The target is the cell envelope biogenesis protein TolA from Alcaligenaceae.

Target sequence: MSIIKLSLSAIALSIPAVTFTAHAQTQAPMTNKEIDAQYKADQKKCDGLKGNDKDVCKKEAKATRDNAKADAKQAKKQAESRHDATKEKRNSAYDVAKEKCDAMSGNAKDACMADAKTRYGK

Starting nanobody, numbered sequentially along the chain: QVQLQESGGGLVMTGGSLRLSCAVSGRTFNIRAVAWFRQAPGKEREFVSGMLWNDGSTYSADSVKDRFTISRDKTKNTVYLQMNSLKPEDTAVYYCAAGQSSIPSLISRPGFYDYWGQGTQVTVSS

This is the structural model for those sequences.
Amino acid sequence: MSIIKLSLSAIALSIPAVTFTAHAQTQAPMTNKEIDAQYKADQKKCDGLKGNDKDVCKKEAKATRDNAKADAKQAKKQAESRHDATKEKRNSAYDVAKEKCDAMSGNAKDACMADAKTRYGK
Amino acid sequence: QVQLQESGGGLVMTGGSLRLSCAVSGRTFNIRAVAWFRQAPGKEREFVSGMLWNDGSTYSADSVKDRFTISRDKTKNTVYLQMNSLKPEDTAVYYCAAGQSSIPSLISRPGFYDYWGQGTQVTVSS
């Protein structure tokens, strides 16, 4: 009967999808359109160079575009993975709460189940 | 749109140290590189040290790479230039610059940067 004493409210859903801390210094990832627009601007800046310097500059601009797109894809996949993990943890906590309710009967079990559903958004 | 403000310049003896600060404010979400340039009277503006924002890579002119260190305070949007073992030839106005590109081969070029501070004077006396 003391399931509430387990402090199930301690489930921390604190990881927002847009917050990335590993090595990224910018505030938000660029969209593909923004990345492509920056790539075109970089190419124009390279056009002021000659010979091998120009060729190196253009390869670096292409690498910068490709890396930005890869980072955006990785950030999206990491956000999805964190979301799925948070959902999985919530579902597992709900399953445990349900099992505790199964030790009860009658109105006590019904109240326990209703509370568990509210607490875990079921 | 983006504002840069340098501070920390002044007079120092040969062999001394200074730390310059560059506060970056405004719409900073597109800044991809920050650098220090300097200009002595009658000379062209020259690259000192720069940082690519996304991976933290740093670049320095050969004349200063053993003595000057660029760094960033991630919580304050502030970039620093630690200048050690100062020499009279380091006397110049030091400028902070910020750009929206992250192209390593362009980091030393003034035309790469979209935003500039007003500069801070550094004077190294004998």
């Amino acid at each position: 009967m003391s399931i509430i004493k387990l402090s199930l409210s301690a489930i921390a859903l604190s990881i927002p999808a847009v917050t990335f801390t590993a090595h990224a210094q910018t505030q938000a990832p660029m969209t593909n359109k923004e990345i492509d627009a920056q790539y075109k601007a970089d190419q124009k800046k390279c056009d002021g160079l000659k010979g091998n310097d120009k060729d190196v500059c253009k390869k670096e601009a292409k690498a910068t575009r490709d890396n930005a797109k890869a980072d955006a894809k990785q950030a999206k996949k990491q956000a999805e993975s964190r979301h799925d993990a948070t959902k999985e943890k919530r579902n597992s906590a709900y399953d445990v709460a349900k099992e505790k309710c199964d030790a009860m009967s009658g109105n006590a079990k019904d109240a326990c189940m209703a509370d568990a559903k509210t607490r875990y958004g079921k | 749109q983006v504002q840069l403000q340098e501070s920390g310049g002044g007079l120092v003896m040969t062999g001394g140290s200074l730390r310059l600060s560059c506060a970056v404010s405004g719409r900073t979400f597109n800044i991809r590189a920050v650098a220090w340039f300097r200009q002595a009277p009658g000379k062209e503006r020259e690259f000192v040290s720069g940082m690519l924002w996304n991976d933290g890579s740093t670049y320095s002119a050969d004349s200063v790479k053993d003595r000057f260190t660029i760094s960033r305070d991630k919580t304050k949007n502030t970039v620093y230039l630690q200048m050690n073992s100062l020499k009279p030839e380091d006397t110049a106005v030091y400028y902070c610059a910020a750009g929206q590109s992250s192209i390593p081969s362009l980091i030393s070029r003034p035309g790469f940067y979209d935003y500039w501070g007003q500069g801070t004077q550094v004077t190294v006396s004998s």

All structures and binding outcomes here were computed rather than measured.

The first variant put lysine in place of Ile103 and arginine in place of Pro104 in the binder's CDR3, and predicted recognition of the target was poorer than at the start. Neither design could be placed reliably on TolA, so contacts could not explain the drop. The starting sequence remained the working design.

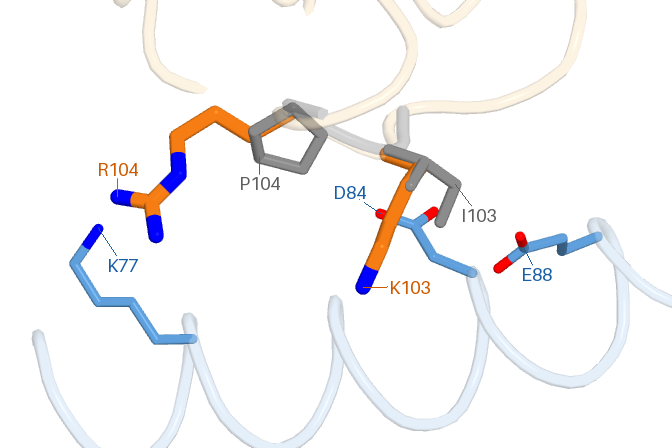
Lys103 and Arg104 near target Lys77, Asp84 and Glu88, with the old binder overlaid on the new pose (old side chains gray, new ones orange, target residues blue). Only one of the repeated predictions is pictured each time, with dashes for its possible hydrogen bonds; some don't hold up in repeat predictions, and the text doesn't count them.

With aspartate in place of Phe29 and tyrosine in place of Arg32 in CDR1, plus phenylalanine in place of Ile103 and threonine in place of Tyr113 in CDR3, the nanobody was expected to bind worse. Again there was no dependable complex to interpret, and the mutations were dropped.

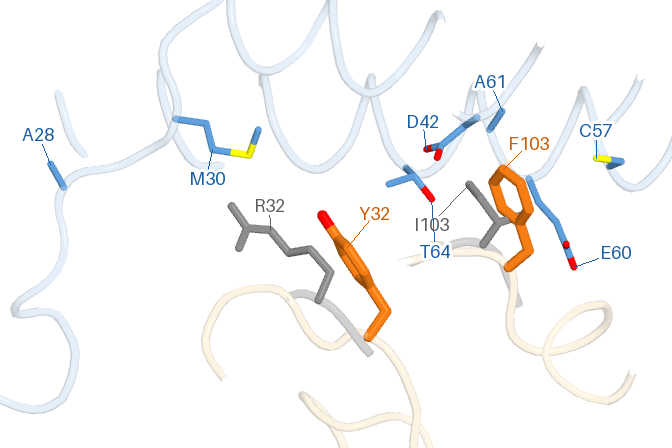
Phe103 and Tyr32 with target residues including Met30, Asp42, Cys57 and Glu60.

For threonine in place of Gln100 and arginine in place of Ser108, both in CDR3, predicted affinity improved. A credible pose emerged, with Thr100 hydrogen-bonded to Gln38 on a target helix and Arg108 making no lasting contact. A small hydroxyl side chain is a natural partner for a glutamine amide, though neither mutation was tested alone. This became the working design.

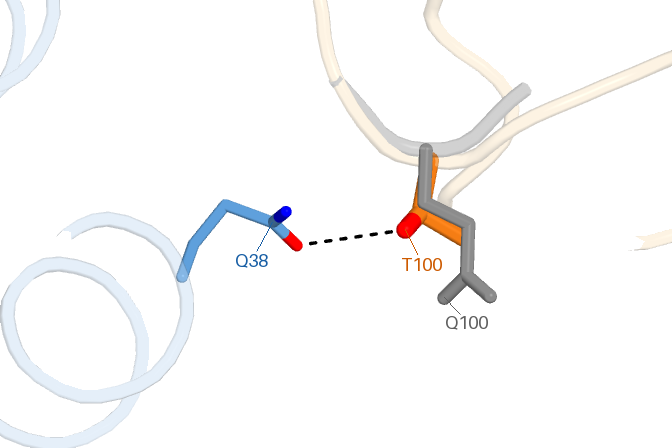
Threonine in place of Gln100, beside target Gln38.

The next variant had methionine in place of Ile31 in CDR1, with serine in place of Pro104, histidine in place of Phe112 and tyrosine in place of Asp114 in CDR3. Modelled recognition improved greatly. Where proline had rested against target Glu60, Ser104 made backbone and side-chain hydrogen bonds to it. Target Lys45 lost its backbone hydrogen bond from Phe112 and its salt bridge with Asp114. His112 only grazed that lysine, and neither Met31 nor Tyr114 had a steady partner.

The binder also shifted. Its Ile103 left target Thr64 and its Ser105 loosened from target Cys57 and Glu60, while its Arg27 and Phe29 engaged target Pro29, and Arg27 formed a salt bridge with target Glu34. That new CDR1 grip may have outweighed the losses. All four mutations were carried forward.

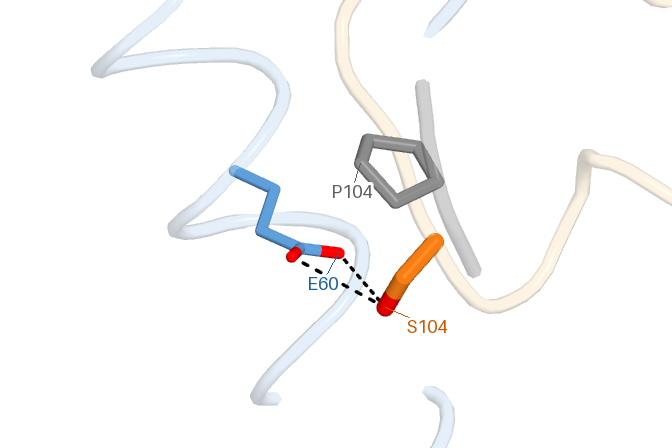
Serine in place of Pro104, beside target Glu60.

With phenylalanine in place of Arg27, isoleucine in place of Phe29, asparagine in place of Ser104 and glycine in place of Ser105, binding was predicted to be far worse. Phe27 could not reproduce arginine's salt bridge to target Glu34 or its hydrogen bonds to the target backbone at Ala28 and Pro29. Ile29 kept only target Pro29 from the broad patch the aromatic ring had covered, and Asn104 kept only the backbone bond to target Glu60. The CDR1 losses seemed the likeliest cause, and the variant was discarded.

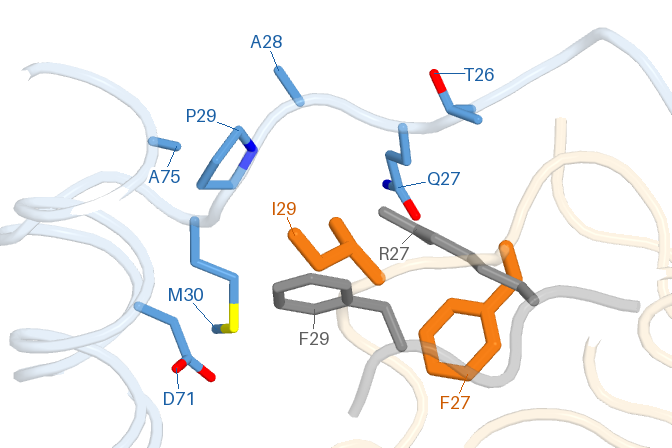
Phe27 and Ile29 with target Thr26 through Met30, Asp71 and Ala75.

For arginine in place of Ser101 and phenylalanine in place of Ile103, computed affinity declined sharply. In the working design, which stayed, Ser101 hydrogen-bonded to target Gln38 and Asp42, and Ile103 nestled against target Asp42, Cys57, Glu60 and Ala61. The variant had no trustworthy pose, perhaps because larger side chains did not fit so close to the helices.

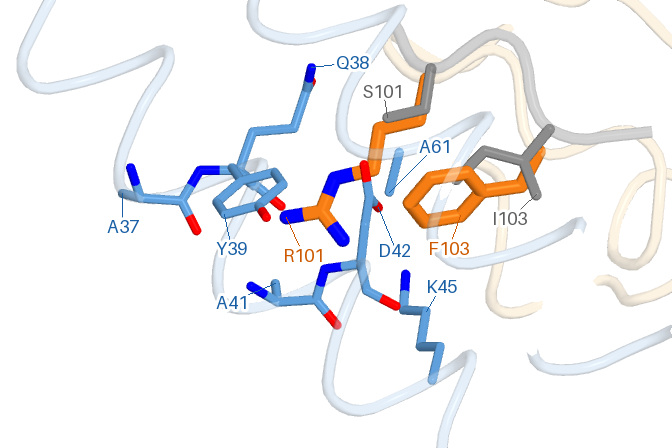
Arg101 and Phe103 overlaid on the earlier pose, near target Gln38, Asp42, Lys45 and Ala61.

With proline in place of Ser104 and aspartate in place of Tyr114, both reversions, predicted recognition was poorer than in the working design. Pro104 lay against target Glu60 without serine's hydrogen bonds, and Asp114 recovered its salt bridge to target Lys45. The binder moved, regaining its earlier Ile103 and Ser105 contacts but losing CDR1's hold on target Pro29 and Glu34. This was apparently a poor trade, and it was not kept.

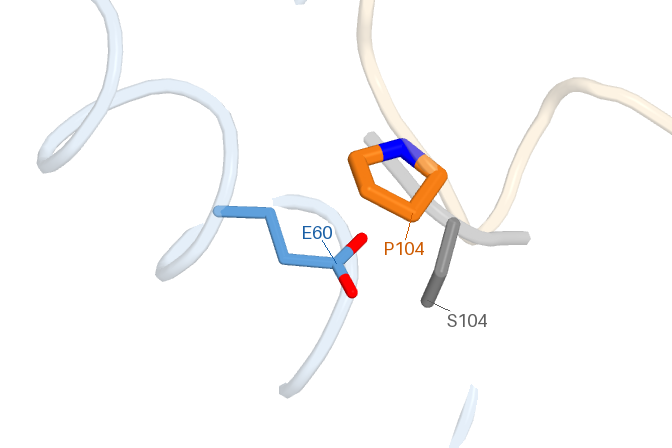
Proline in place of Ser104, beside target Glu60.

With lysine in place of Arg32, again alongside proline in place of Ser104 and aspartate in place of Tyr114, the nanobody was expected to bind worse than the working design. The same shift and exchange of contacts recurred. In addition, Arg32 had leaned on target Ala68 and paired with Asp71, whereas Lys32 merely brushed target Met30 despite keeping the charge. Nothing was carried forward.

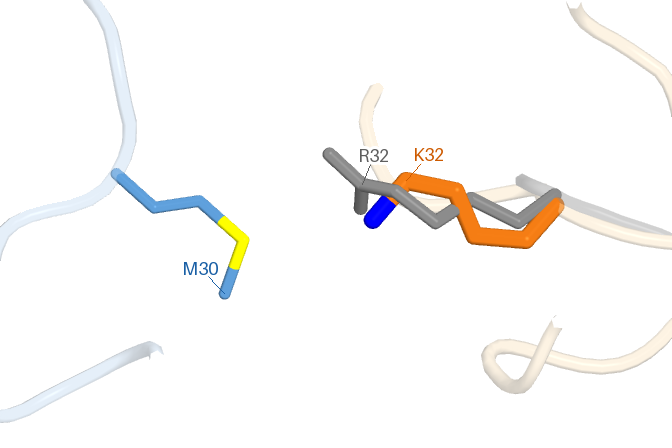
Lysine in place of Arg32 near target Met30, with the old binder overlaid on the new pose.

For isoleucine in place of Gly99, proline in place of Ser104 and phenylalanine in place of His112, all in CDR3, predicted affinity improved. Phe112 restored the backbone hydrogen bond to target Lys45, which Ile99 touched lightly. Pro104 sat against target Glu60, while the neighboring Ser105 took over hydrogen bonding to that glutamate and met target Cys57. Some packing by the binder's Arg32, Ile103 and Leu106 was lost.

Here proline came without the loss of CDR1's hold on target Pro29 and Glu34, suggesting that Asp114 had been the liability in the previous two variants, although it was never tested alone. This became the working design.

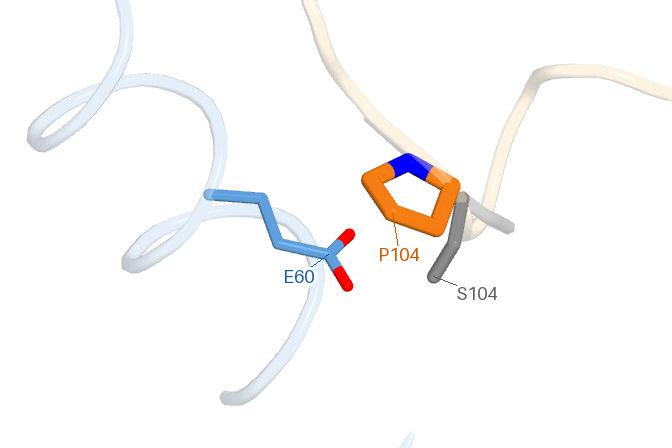
Proline in place of Ser104, shown with target Glu60.

With valine in place of both Ser101 and Arg109, modelled recognition was far poorer, and the mutations were dropped. No reliable pose remained. Arg109 had lacked a steady partner, so suspicion fell on position 101, where valine has no hydroxyl to offer target Gln38 and Asp42.

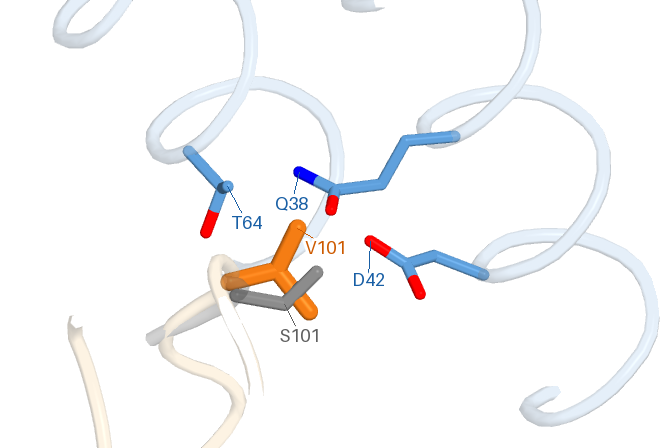
Val101 overlaid on the earlier pose, near target Gln38, Asp42 and Thr64.

A variant with leucine in place of both Phe29 and Ser105, and serine in place of Gly111, was predicted to bind far worse and was set aside. It could not be placed with confidence. Phe29 had spanned target Gln27, Ala28, Pro29, Asp71 and Ala75, a surface leucine may cover less well, and Leu105 could not supply serine's side-chain bond to target Glu60. Gly111 had only skimmed target Lys45.

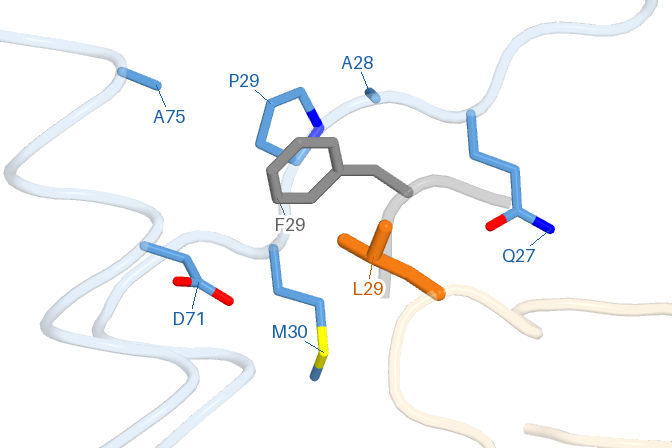
Leucine in place of Phe29, with target Gln27 through Met30, Asp71 and Ala75.

For tyrosine in place of Arg32 and threonine in place of Tyr114, computed affinity fell steeply, leaving the working design unchanged. The pose became uncertain. Neutral tyrosine could not preserve Arg32's salt bridge with target Asp71, which may have mattered more than Tyr114's faint contact with target Ala41 and Lys45.

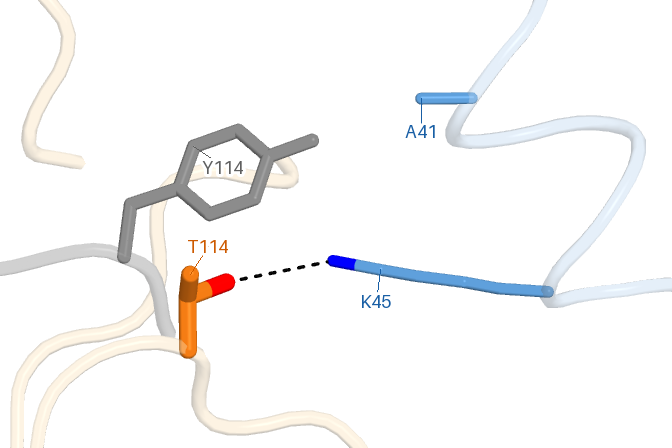
Threonine in place of Tyr114, near target Ala41 and Lys45.

With histidine in place of Arg32 and aspartate in place of Leu106, predicted recognition was far poorer, and neither mutation was kept. There was no convincing complex. Histidine, shorter and mostly neutral, was probably a weak partner for target Asp71, while aspartate put a charge where leucine had made nonpolar contact with target Cys57.

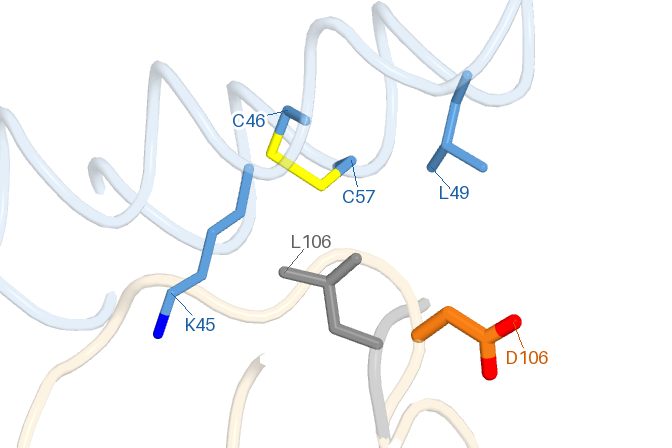
Asp106 overlaid on the earlier pose, near target Lys45, Cys46, Leu49 and Cys57.

With arginine in place of Gly26, serine in place of both Asn30 and Gly111, and phenylalanine in place of Leu106, the nanobody was expected to bind far worse. Phe106 reached beyond target Cys57 to Asp42, Lys45 and Cys46, but Arg26 and Ser111 found no stable partners. Ser30 lost asparagine's packing and hydrogen bond with target Met30, and in the shifted pose the binder's Arg27 lost its bonds to target Ala28, Pro29 and Glu34. Extra CDR3 packing apparently could not compensate for a loosened CDR1, and the variant was dropped.

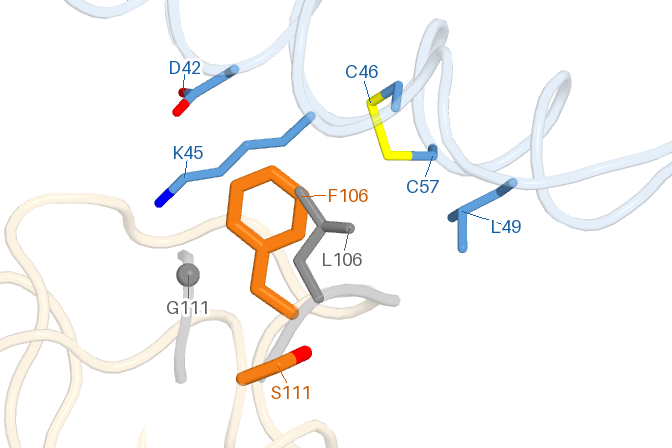
Phe106 and Ser111 with target Asp42, Lys45, Cys46, Leu49 and Cys57.

For leucine in place of both Thr100 and Tyr114, predicted affinity declined greatly, and the working design stood. No dependable pose was found. Thr100 had touched target Met30 and bonded to Gln38 through both backbone and side chain, so losing its hydroxyl was a plausible cause, though the change at 114 may have contributed.

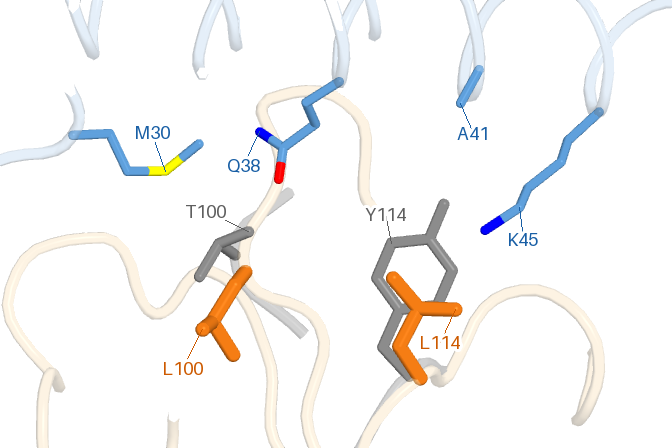
Leu100 and Leu114 overlaid on the earlier pose, near target Met30, Gln38, Ala41 and Lys45.

With glycine in place of Arg27, alanine in place of Pro104 and tyrosine in place of Leu106, modelled recognition was far poorer, and the variant was rejected. Glycine removed the side chain that had paired with target Glu34, alanine offered target Glu60 less surface, and tyrosine added bulk where leucine had met target Cys57. Without a reliable pose, these remained only possible causes.

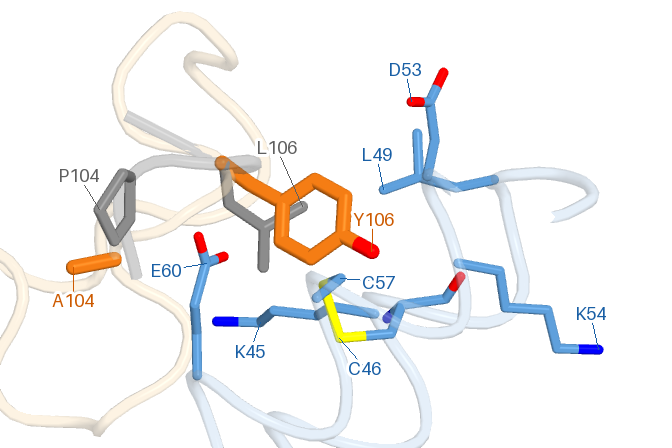
Tyr106 and Ala104 overlaid on the earlier pose, near target Lys45, Leu49, Cys57 and Glu60.

With lysine in place of Arg27 and serine in place of Arg109, binding was predicted to be far worse, and neither mutation was adopted. Position 109 had no steady contact before or after. Lys27 kept none of arginine's bonds, and the binder's Phe29 and Thr100 lost their packing against target Asp71 and Met30, respectively. Charge alone seemed insufficient, perhaps because arginine's branched guanidinium can engage a carboxylate and backbone carbonyls at once.

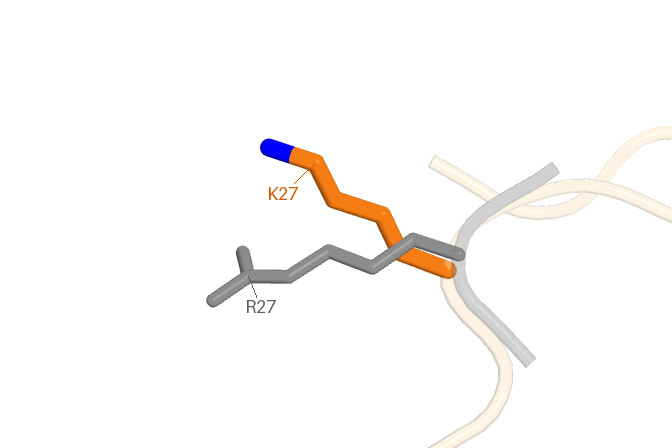
Lysine in place of Arg27, with the old binder overlaid on the new pose and no target residue near enough to draw.

The best design overall carried methionine in place of Ile31, isoleucine in place of Gly99, threonine in place of Gln100, arginine in place of Ser108 and tyrosine in place of Asp114. It was predicted to bind far better than the start, with moderate confidence in its interface.

Final sequence: QVQLQESGGGLVMTGGSLRLSCAVSGRTFNMRAVAWFRQAPGKEREFVSGMLWNDGSTYSADSVKDRFTISRDKTKNTVYLQMNSLKPEDTAVYYCAAITSSIPSLIRRPGFYYYWGQGTQVTVSS

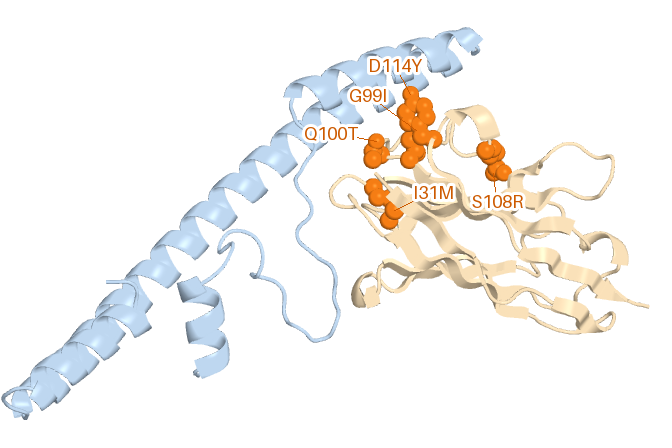
The final complex, with TolA pale blue, the nanobody pale orange and side chains that differ from the start as orange spheres.

The predictions favored a binder that held TolA with both CDR1 and CDR3. In CDR1, that meant arginine at 27 for target Glu34 and the nearby loop backbone, phenylalanine at 29 across target Pro29, Asp71 and Ala75, asparagine at 30 for target Met30, and arginine at 32 for target Asp71.

In CDR3, they favored small hydroxyl side chains at 100, 101 and 105 for target Gln38, Asp42 and Glu60, with nonpolar Ile103, Pro104 and Leu106 against the helices. The binder's Ser102 and Phe112 added backbone bonds to target Thr64 and Lys45, respectively.

Because mutations always came in groups, the cautions are inferences. The predictions argued against replacing either CDR1 arginine, even with lysine, putting bulky or nonpolar residues at the hydroxyl positions, returning to aspartate at 114, or gaining CDR3 contacts at the expense of CDR1.